Scientist: The target is a pyridoxamine 5'-phosphate oxidase family protein from a Peptococcaceae bacterium. Its site spans a stretch of beta sheet and the adjoining loops and helices. The binder is a nanobody, numbered sequentially rather than by an antibody scheme.

Target sequence: MEKAQAIATAEEILQRVSTLVLATIGENGFPNARTMRKHAMNKSLETIYFTTETGSRKTKELTNNNKVCVHYYETGEKGHMCIFLEGEALVTRDKSVREKLWTETSLRRYPQGVDDPNYTVIIVKPQKLRLAMGKDSFEFSL

Starting binder: QVQLQESGGGLVQPGGSLRLSCAASGTLADLPLLGWYRQAPGKERELVASIDSDGYTNYAESVEGRFTISRDNVKNTLYLQMNSLKPEDTAMYYCRDFLSTSWGQGTQVTVSS

Colleague: All the structures and outcomes here are computed predictions, so real binding could differ. Each step modifies the best design so far, called the reference, and is compared with it.

Scientist: Binder D52, in CDR2, hydrogen-bonds to target T92 and the backbone of R93 and D94. What does D52->A do?

Colleague: It is predicted to impair binding severely, and no reliable pose emerges. Alanine has no side-chain oxygens, so it probably removes an anchor to this target segment.

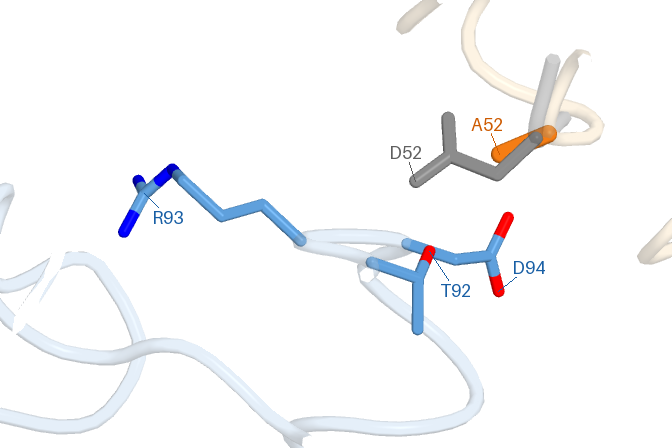
D52->A is shown with target T92, R93 and D94, the old side chain in gray, the new one in orange and target residues in blue. Only one of the repeated predictions is pictured each time, with dashes for its possible hydrogen bonds; some don't hold up in repeat predictions, and the text doesn't count them.

Scientist: In CDR3, F98 lies against target E88, A89, L90, I123 and K125. How does F98->Y fare?

Colleague: The substitution is predicted to impair binding greatly, leaving the binder's placement uncertain. Tyrosine adds only a hydroxyl, which may lack room or a polar partner against these strands.

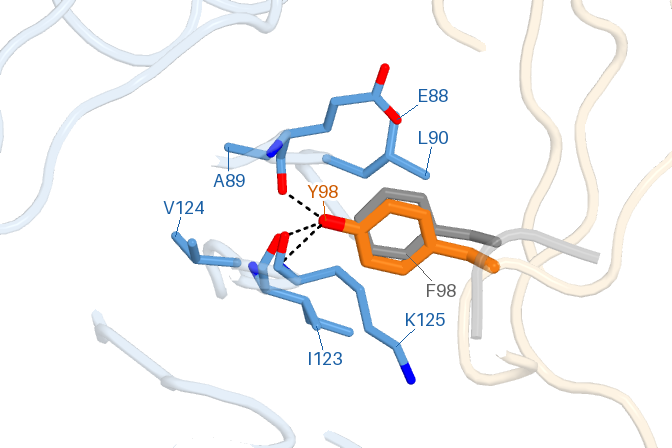
F98->Y is shown with target E88, A89, L90, I123, V124 and K125.

Scientist: Binder S53 hydrogen-bonds to target D94. What about S53->F in CDR2?

Colleague: That is predicted to impair binding. The ring only grazes D94, while binder L33 loses target I123, and binder L47 and S50 lose target L90. A nonpolar ring seems a poor partner for the acidic loop residue.

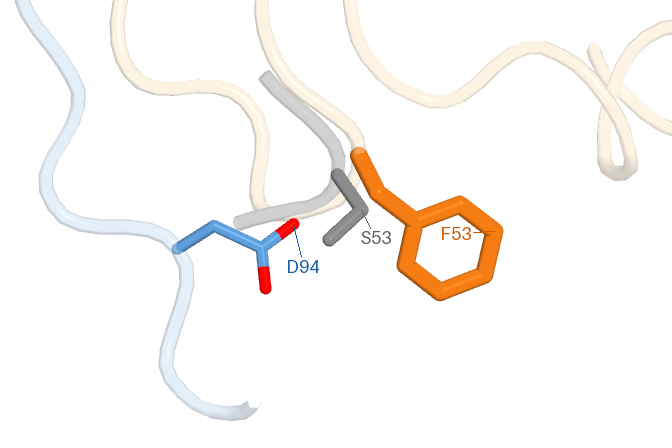
S53->F appears beside target D94.

Scientist: Suppose F98->K replaces the binder ring that covers target L90, I123 and their neighbors?

Colleague: Lysine is predicted to impair binding sharply, with no dependable pose. It could in principle pair with target E88, but losing the ring and bringing a positive charge near target K125 may cost more.

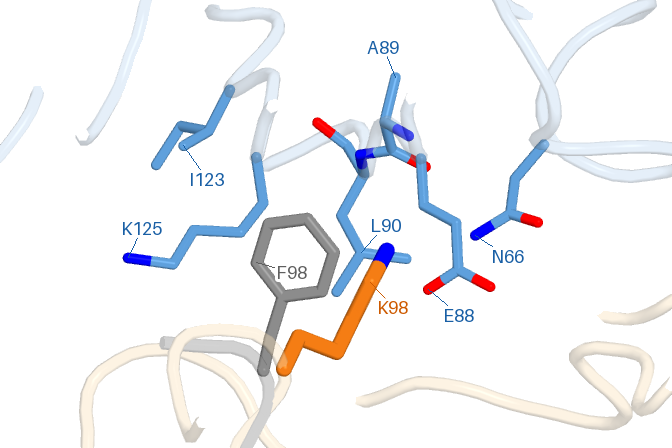
F98->K is overlaid on the earlier design's pose, with target residues including E88, L90, I123 and K125.

Scientist: And F98->V, at that same contact with the target strands?

Colleague: Valine too is predicted to impair binding greatly, and its contacts cannot be assigned. Being hydrophobic is apparently insufficient: a short, branched side chain probably cannot span both strands as phenylalanine does.

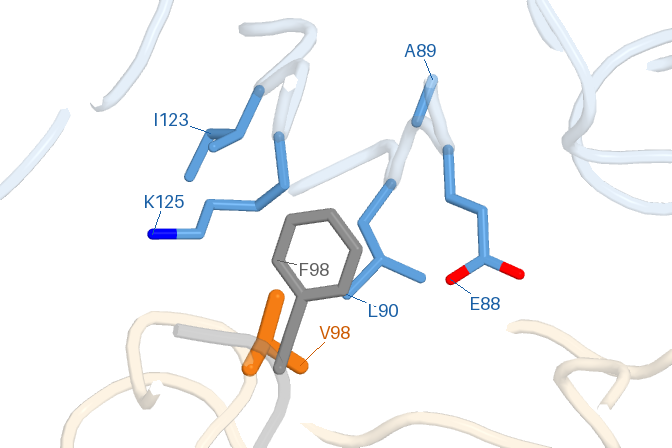
F98->V is drawn with target E88, A89, L90, I123 and K125.

Scientist: Next door in CDR3, L99 just brushes target K125. What follows from L99->F?

Colleague: This step is predicted to improve binding, and it becomes the reference. F99 rests on target I123, although binder L33 gives up its contact there. The broader ring plausibly covers this hydrophobic strand residue more effectively.

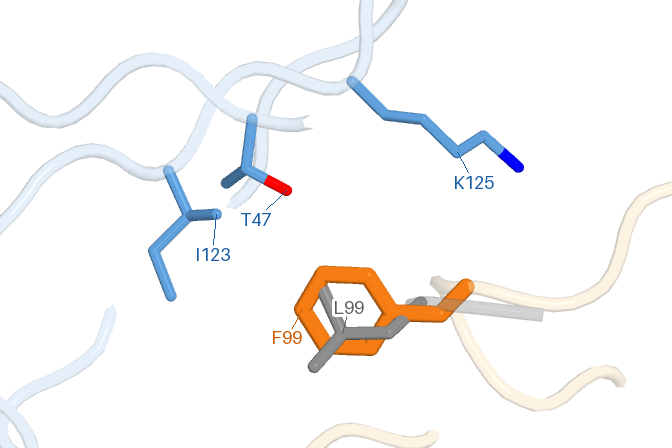
L99->F appears with target T47, I123 and K125.

Scientist: In this reference, L33 in CDR1 sits against target L90. What does L33->I change?

Colleague: It is predicted to impair binding substantially. I33 touches target L90 and T92, and binder F99 gains a backbone hydrogen bond to target K125. However, binder E44 loses its salt bridge with target K67, and binder S50 leaves L90. Branching closer to the backbone may shift how the whole nanobody sits.

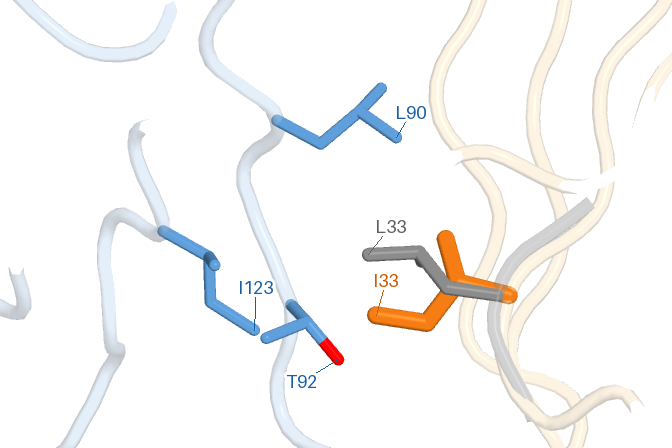
L33->I is shown with target L90, T92 and I123.

Scientist: Take S53->E + Y56->N in CDR2. S53 hydrogen-bonds to target D94, and Y56 lies along target V91, T92 and R93.

Colleague: Together they are predicted to impair binding greatly. E53 makes a backbone hydrogen bond to D94 but puts like charges close together, and N56 scarcely reaches the loop. Binder D52 also loses its bond to the target R93 backbone. Repulsion and lost aromatic packing could both contribute, but neither is isolated.

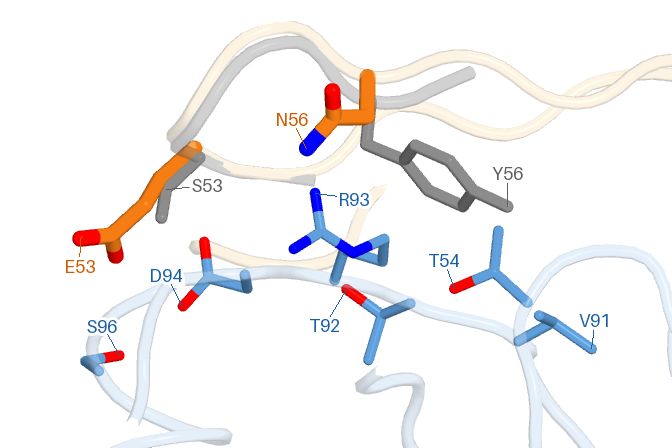
S53->E + Y56->N is drawn with target residues including V91, T92, R93 and D94.

Scientist: What if D52->W replaces the binder aspartate bonded to target T92, R93 and D94?

Colleague: Tryptophan is predicted to impair binding severely, and the complex has no trustworthy arrangement. Its bulky ring presumably cannot reproduce the hydrogen bonds that a compact carboxylate accepts.

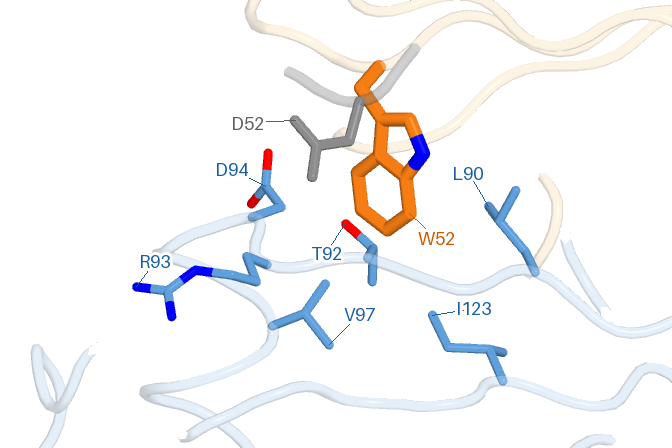
D52->W appears with target L90, T92, R93, D94, V97 and I123.

Scientist: Binder L33 contacts target L90, and binder F99 contacts target I123. How about L33->S + F99->T?

Colleague: The pair is predicted to impair binding by a wide margin. S33 still meets L90, but T99 merely skims target K125, and binder L47 and S50 come away from L90. Two small polar side chains probably cover this hydrophobic patch poorly, though their separate shares are unknown.

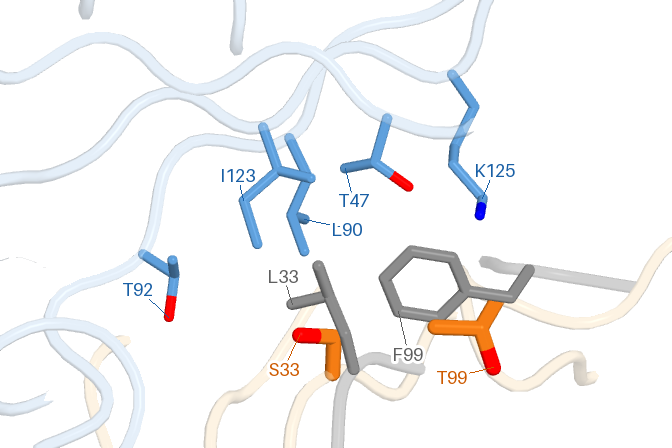
L33->S + F99->T is shown with target T47, L90, T92, I123 and K125.

Scientist: Returning to the binder's hydrogen bonds with target T92 and the following backbone, what does D52->Q do?

Colleague: It is predicted to impair binding heavily, again without a credible pose. Glutamine can hydrogen-bond, but it is longer and neutral, which suggests that aspartate's reach, charge or both matter.

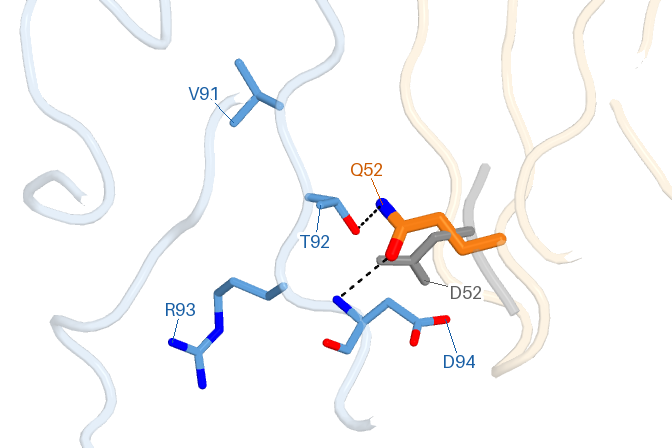
D52->Q is drawn with target V91, T92, R93 and D94.

Scientist: Consider L33->F + S53->Y, where the binder's leucine touches target L90 and its serine bonds to target D94.

Colleague: This combination is predicted to impair binding greatly. F33 reaches target L90, T92, D94, V97 and I123, yet Y53 hardly meets D94, and binder L47 and S50 lose L90. Wider contact at one position may not repay a lost hydrogen bond and disturbed packing elsewhere.

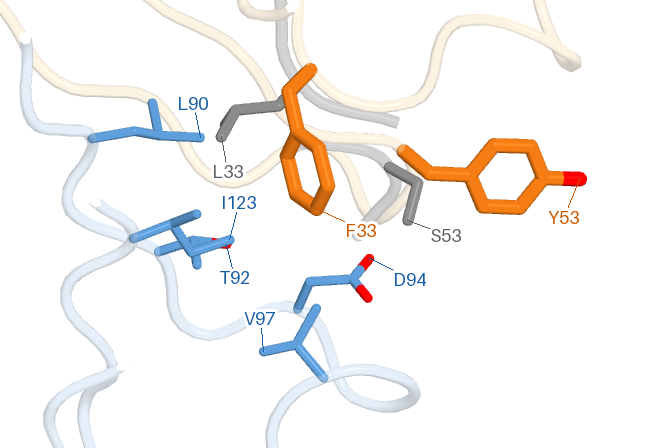
L33->F + S53->Y appears with target L90, T92, D94, V97 and I123.

Scientist: What about S53->R + G55->R in CDR2? S53 has its bond to target D94, while G55 makes no consistent target contact.

Colleague: These substitutions are predicted to improve binding, and both join F99 in the reference. R53 lies against D94, forms a salt bridge with it and hydrogen-bonds to target S96 in the adjacent helix. Binder L47 also picks up target T63. R55 finds no lasting partner, so charge pairing by R53 is the likelier explanation, although this step cannot separate the two.

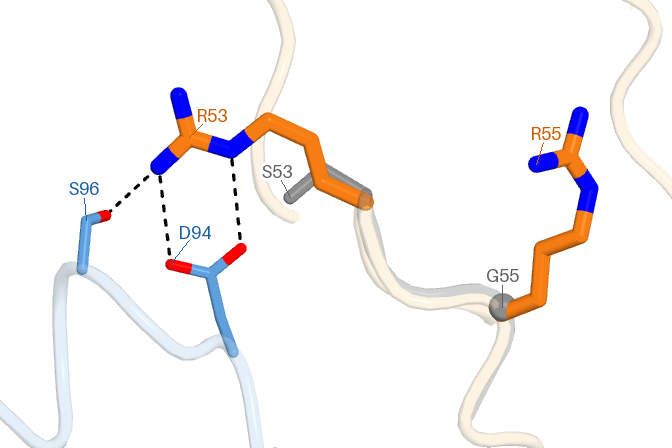
S53->R + G55->R is shown with target D94 and S96.

Scientist: Also in CDR2, S50 rests on target L90. How does S50->R turn out?

Colleague: Here arginine is predicted to impair binding strongly. R50 touches target L90 and V91 and bonds to the V91 backbone, but binder N58 loses its own bond to that backbone, and binder Y56 loses contact with V91. The long side chain appears to displace its neighbors' interactions.

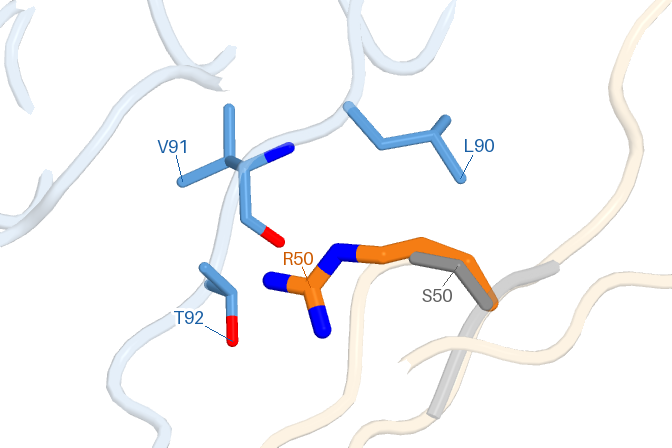
S50->R is drawn with target L90, V91 and T92.

Scientist: Binder L33 now touches target L90 and T92, while binder R53 engages target D94 and S96. What happens with L33->F + R53->L?

Colleague: The step is predicted to impair binding greatly. F33 again spreads as far as target V97 and I123, and CDR3 gains contacts, but L53 makes neither the salt bridge nor the hydrogen bond. Binder L47 and S50 also lose target L90. Missing polar interactions, crowding by the ring or both could be responsible.

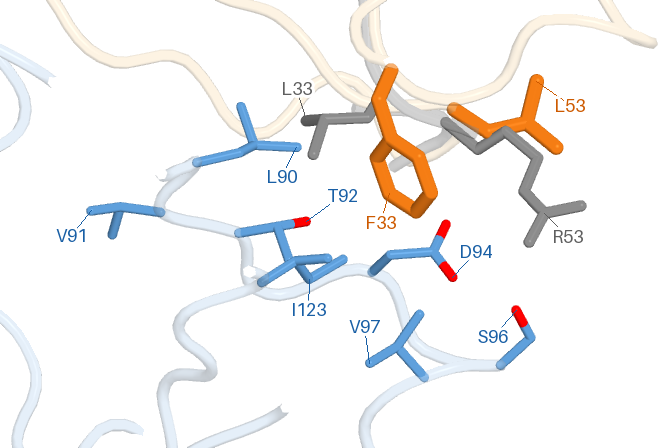
L33->F + R53->L appears with target residues including L90, T92, D94, S96, V97 and I123.

Scientist: P32 in CDR1 makes only glancing contact with target D94. What is expected of P32->L?

Colleague: Leucine is predicted to improve binding, so it enters the reference. L32 settles against target D94 and V97, with other contacts preserved. Its longer nonpolar side chain probably helps by reaching the helix valine without disturbing the existing fit.

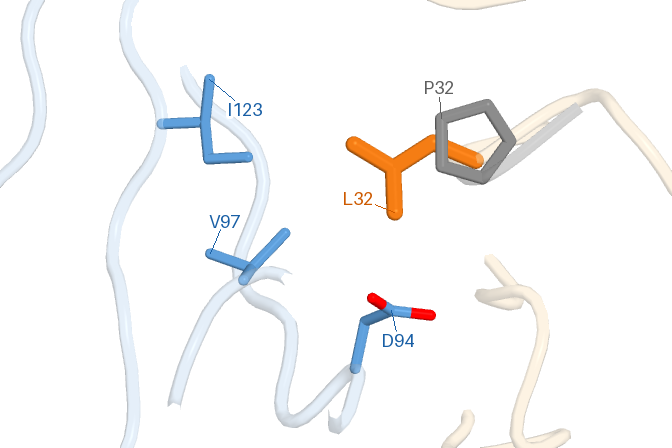
P32->L is shown with target D94, V97 and I123.

Scientist: Y59 in CDR2 lightly brushes target T63. Does Y59->K matter?

Colleague: Predicted binding is essentially unchanged, and the reference keeps tyrosine. K59 is just as marginal against T63, suggesting that neither side chain contributes much at this edge.

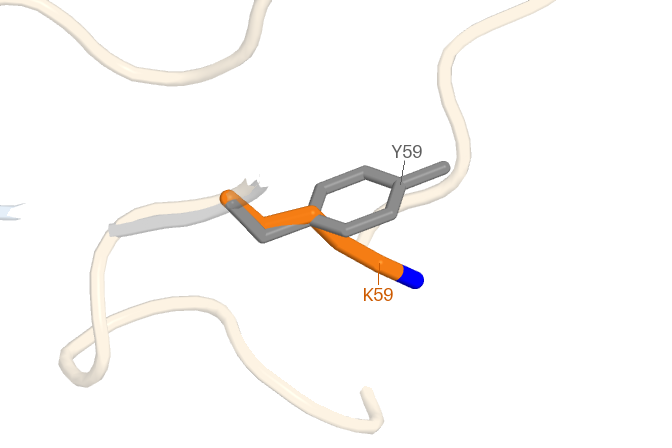
Y59->K is shown with no target residue close enough to draw.

Scientist: What of D52->N + F98->I? Binder D52 bonds to target T92, R93 and D94, and binder F98 covers the target strands around L90 and I123.

Colleague: Jointly they are predicted to impair binding severely, with no pose reliable enough to interpret. Asparagine removes the charge and isoleucine removes the ring. Either loss could matter, given the single substitutions at these positions, but asparagine alone remains untested.

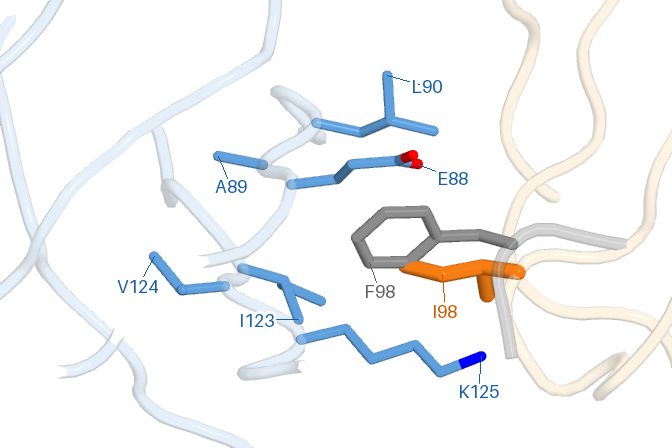
F98->I is overlaid on the earlier design's pose, with target E88, A89, L90, I123, V124 and K125.

Scientist: Which design comes out best overall?

Colleague: The one carrying P32->L + S53->R + G55->R + L99->F. That set is predicted to improve binding greatly over the start, and its interface is modelled with confidence.

Final binder: QVQLQESGGGLVQPGGSLRLSCAASGTLADLLLLGWYRQAPGKERELVASIDRDRYTNYAESVEGRFTISRDNVKNTLYLQMNSLKPEDTAMYYCRDFFSTSWGQGTQVTVSS

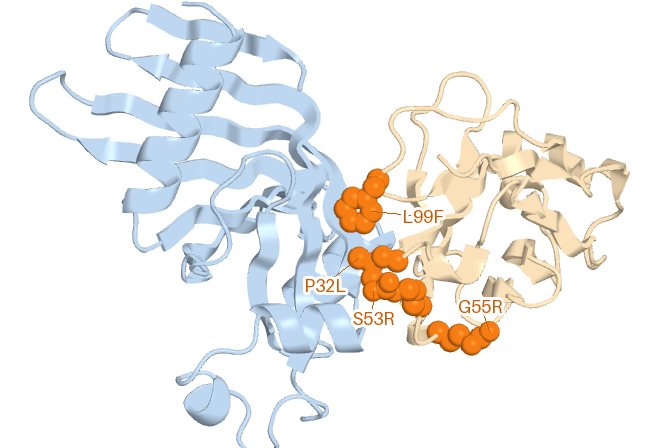
The whole final complex shows the target in pale blue and the binder in pale orange, with side chains that differ from the start as orange spheres.

Scientist: So what does this target want from a binder?

Colleague: The predictions favor two apparent anchors: binder D52, a short carboxylate bonding to target T92 and the loop backbone, and binder F98, a plain aromatic ring across the strands bearing target L90 and I123. Around these they favor phenylalanine at binder position 99 against target I123, leucine at 32 reaching target V97, and arginine at 53 pairing with target D94 and S96, though that arginine is only seen together with binder R55.

They also favor keeping binder L33, L47 and the small S50 around target L90, with binder Y56 and N58 along target V91. They disfavor replacing either anchor, even with similar residues, placing acidic or bulky nonpolar side chains at binder position 53, reshaping L33, or putting a long side chain at 50. Added contacts look most useful when the packing around target L90 and V91 survives.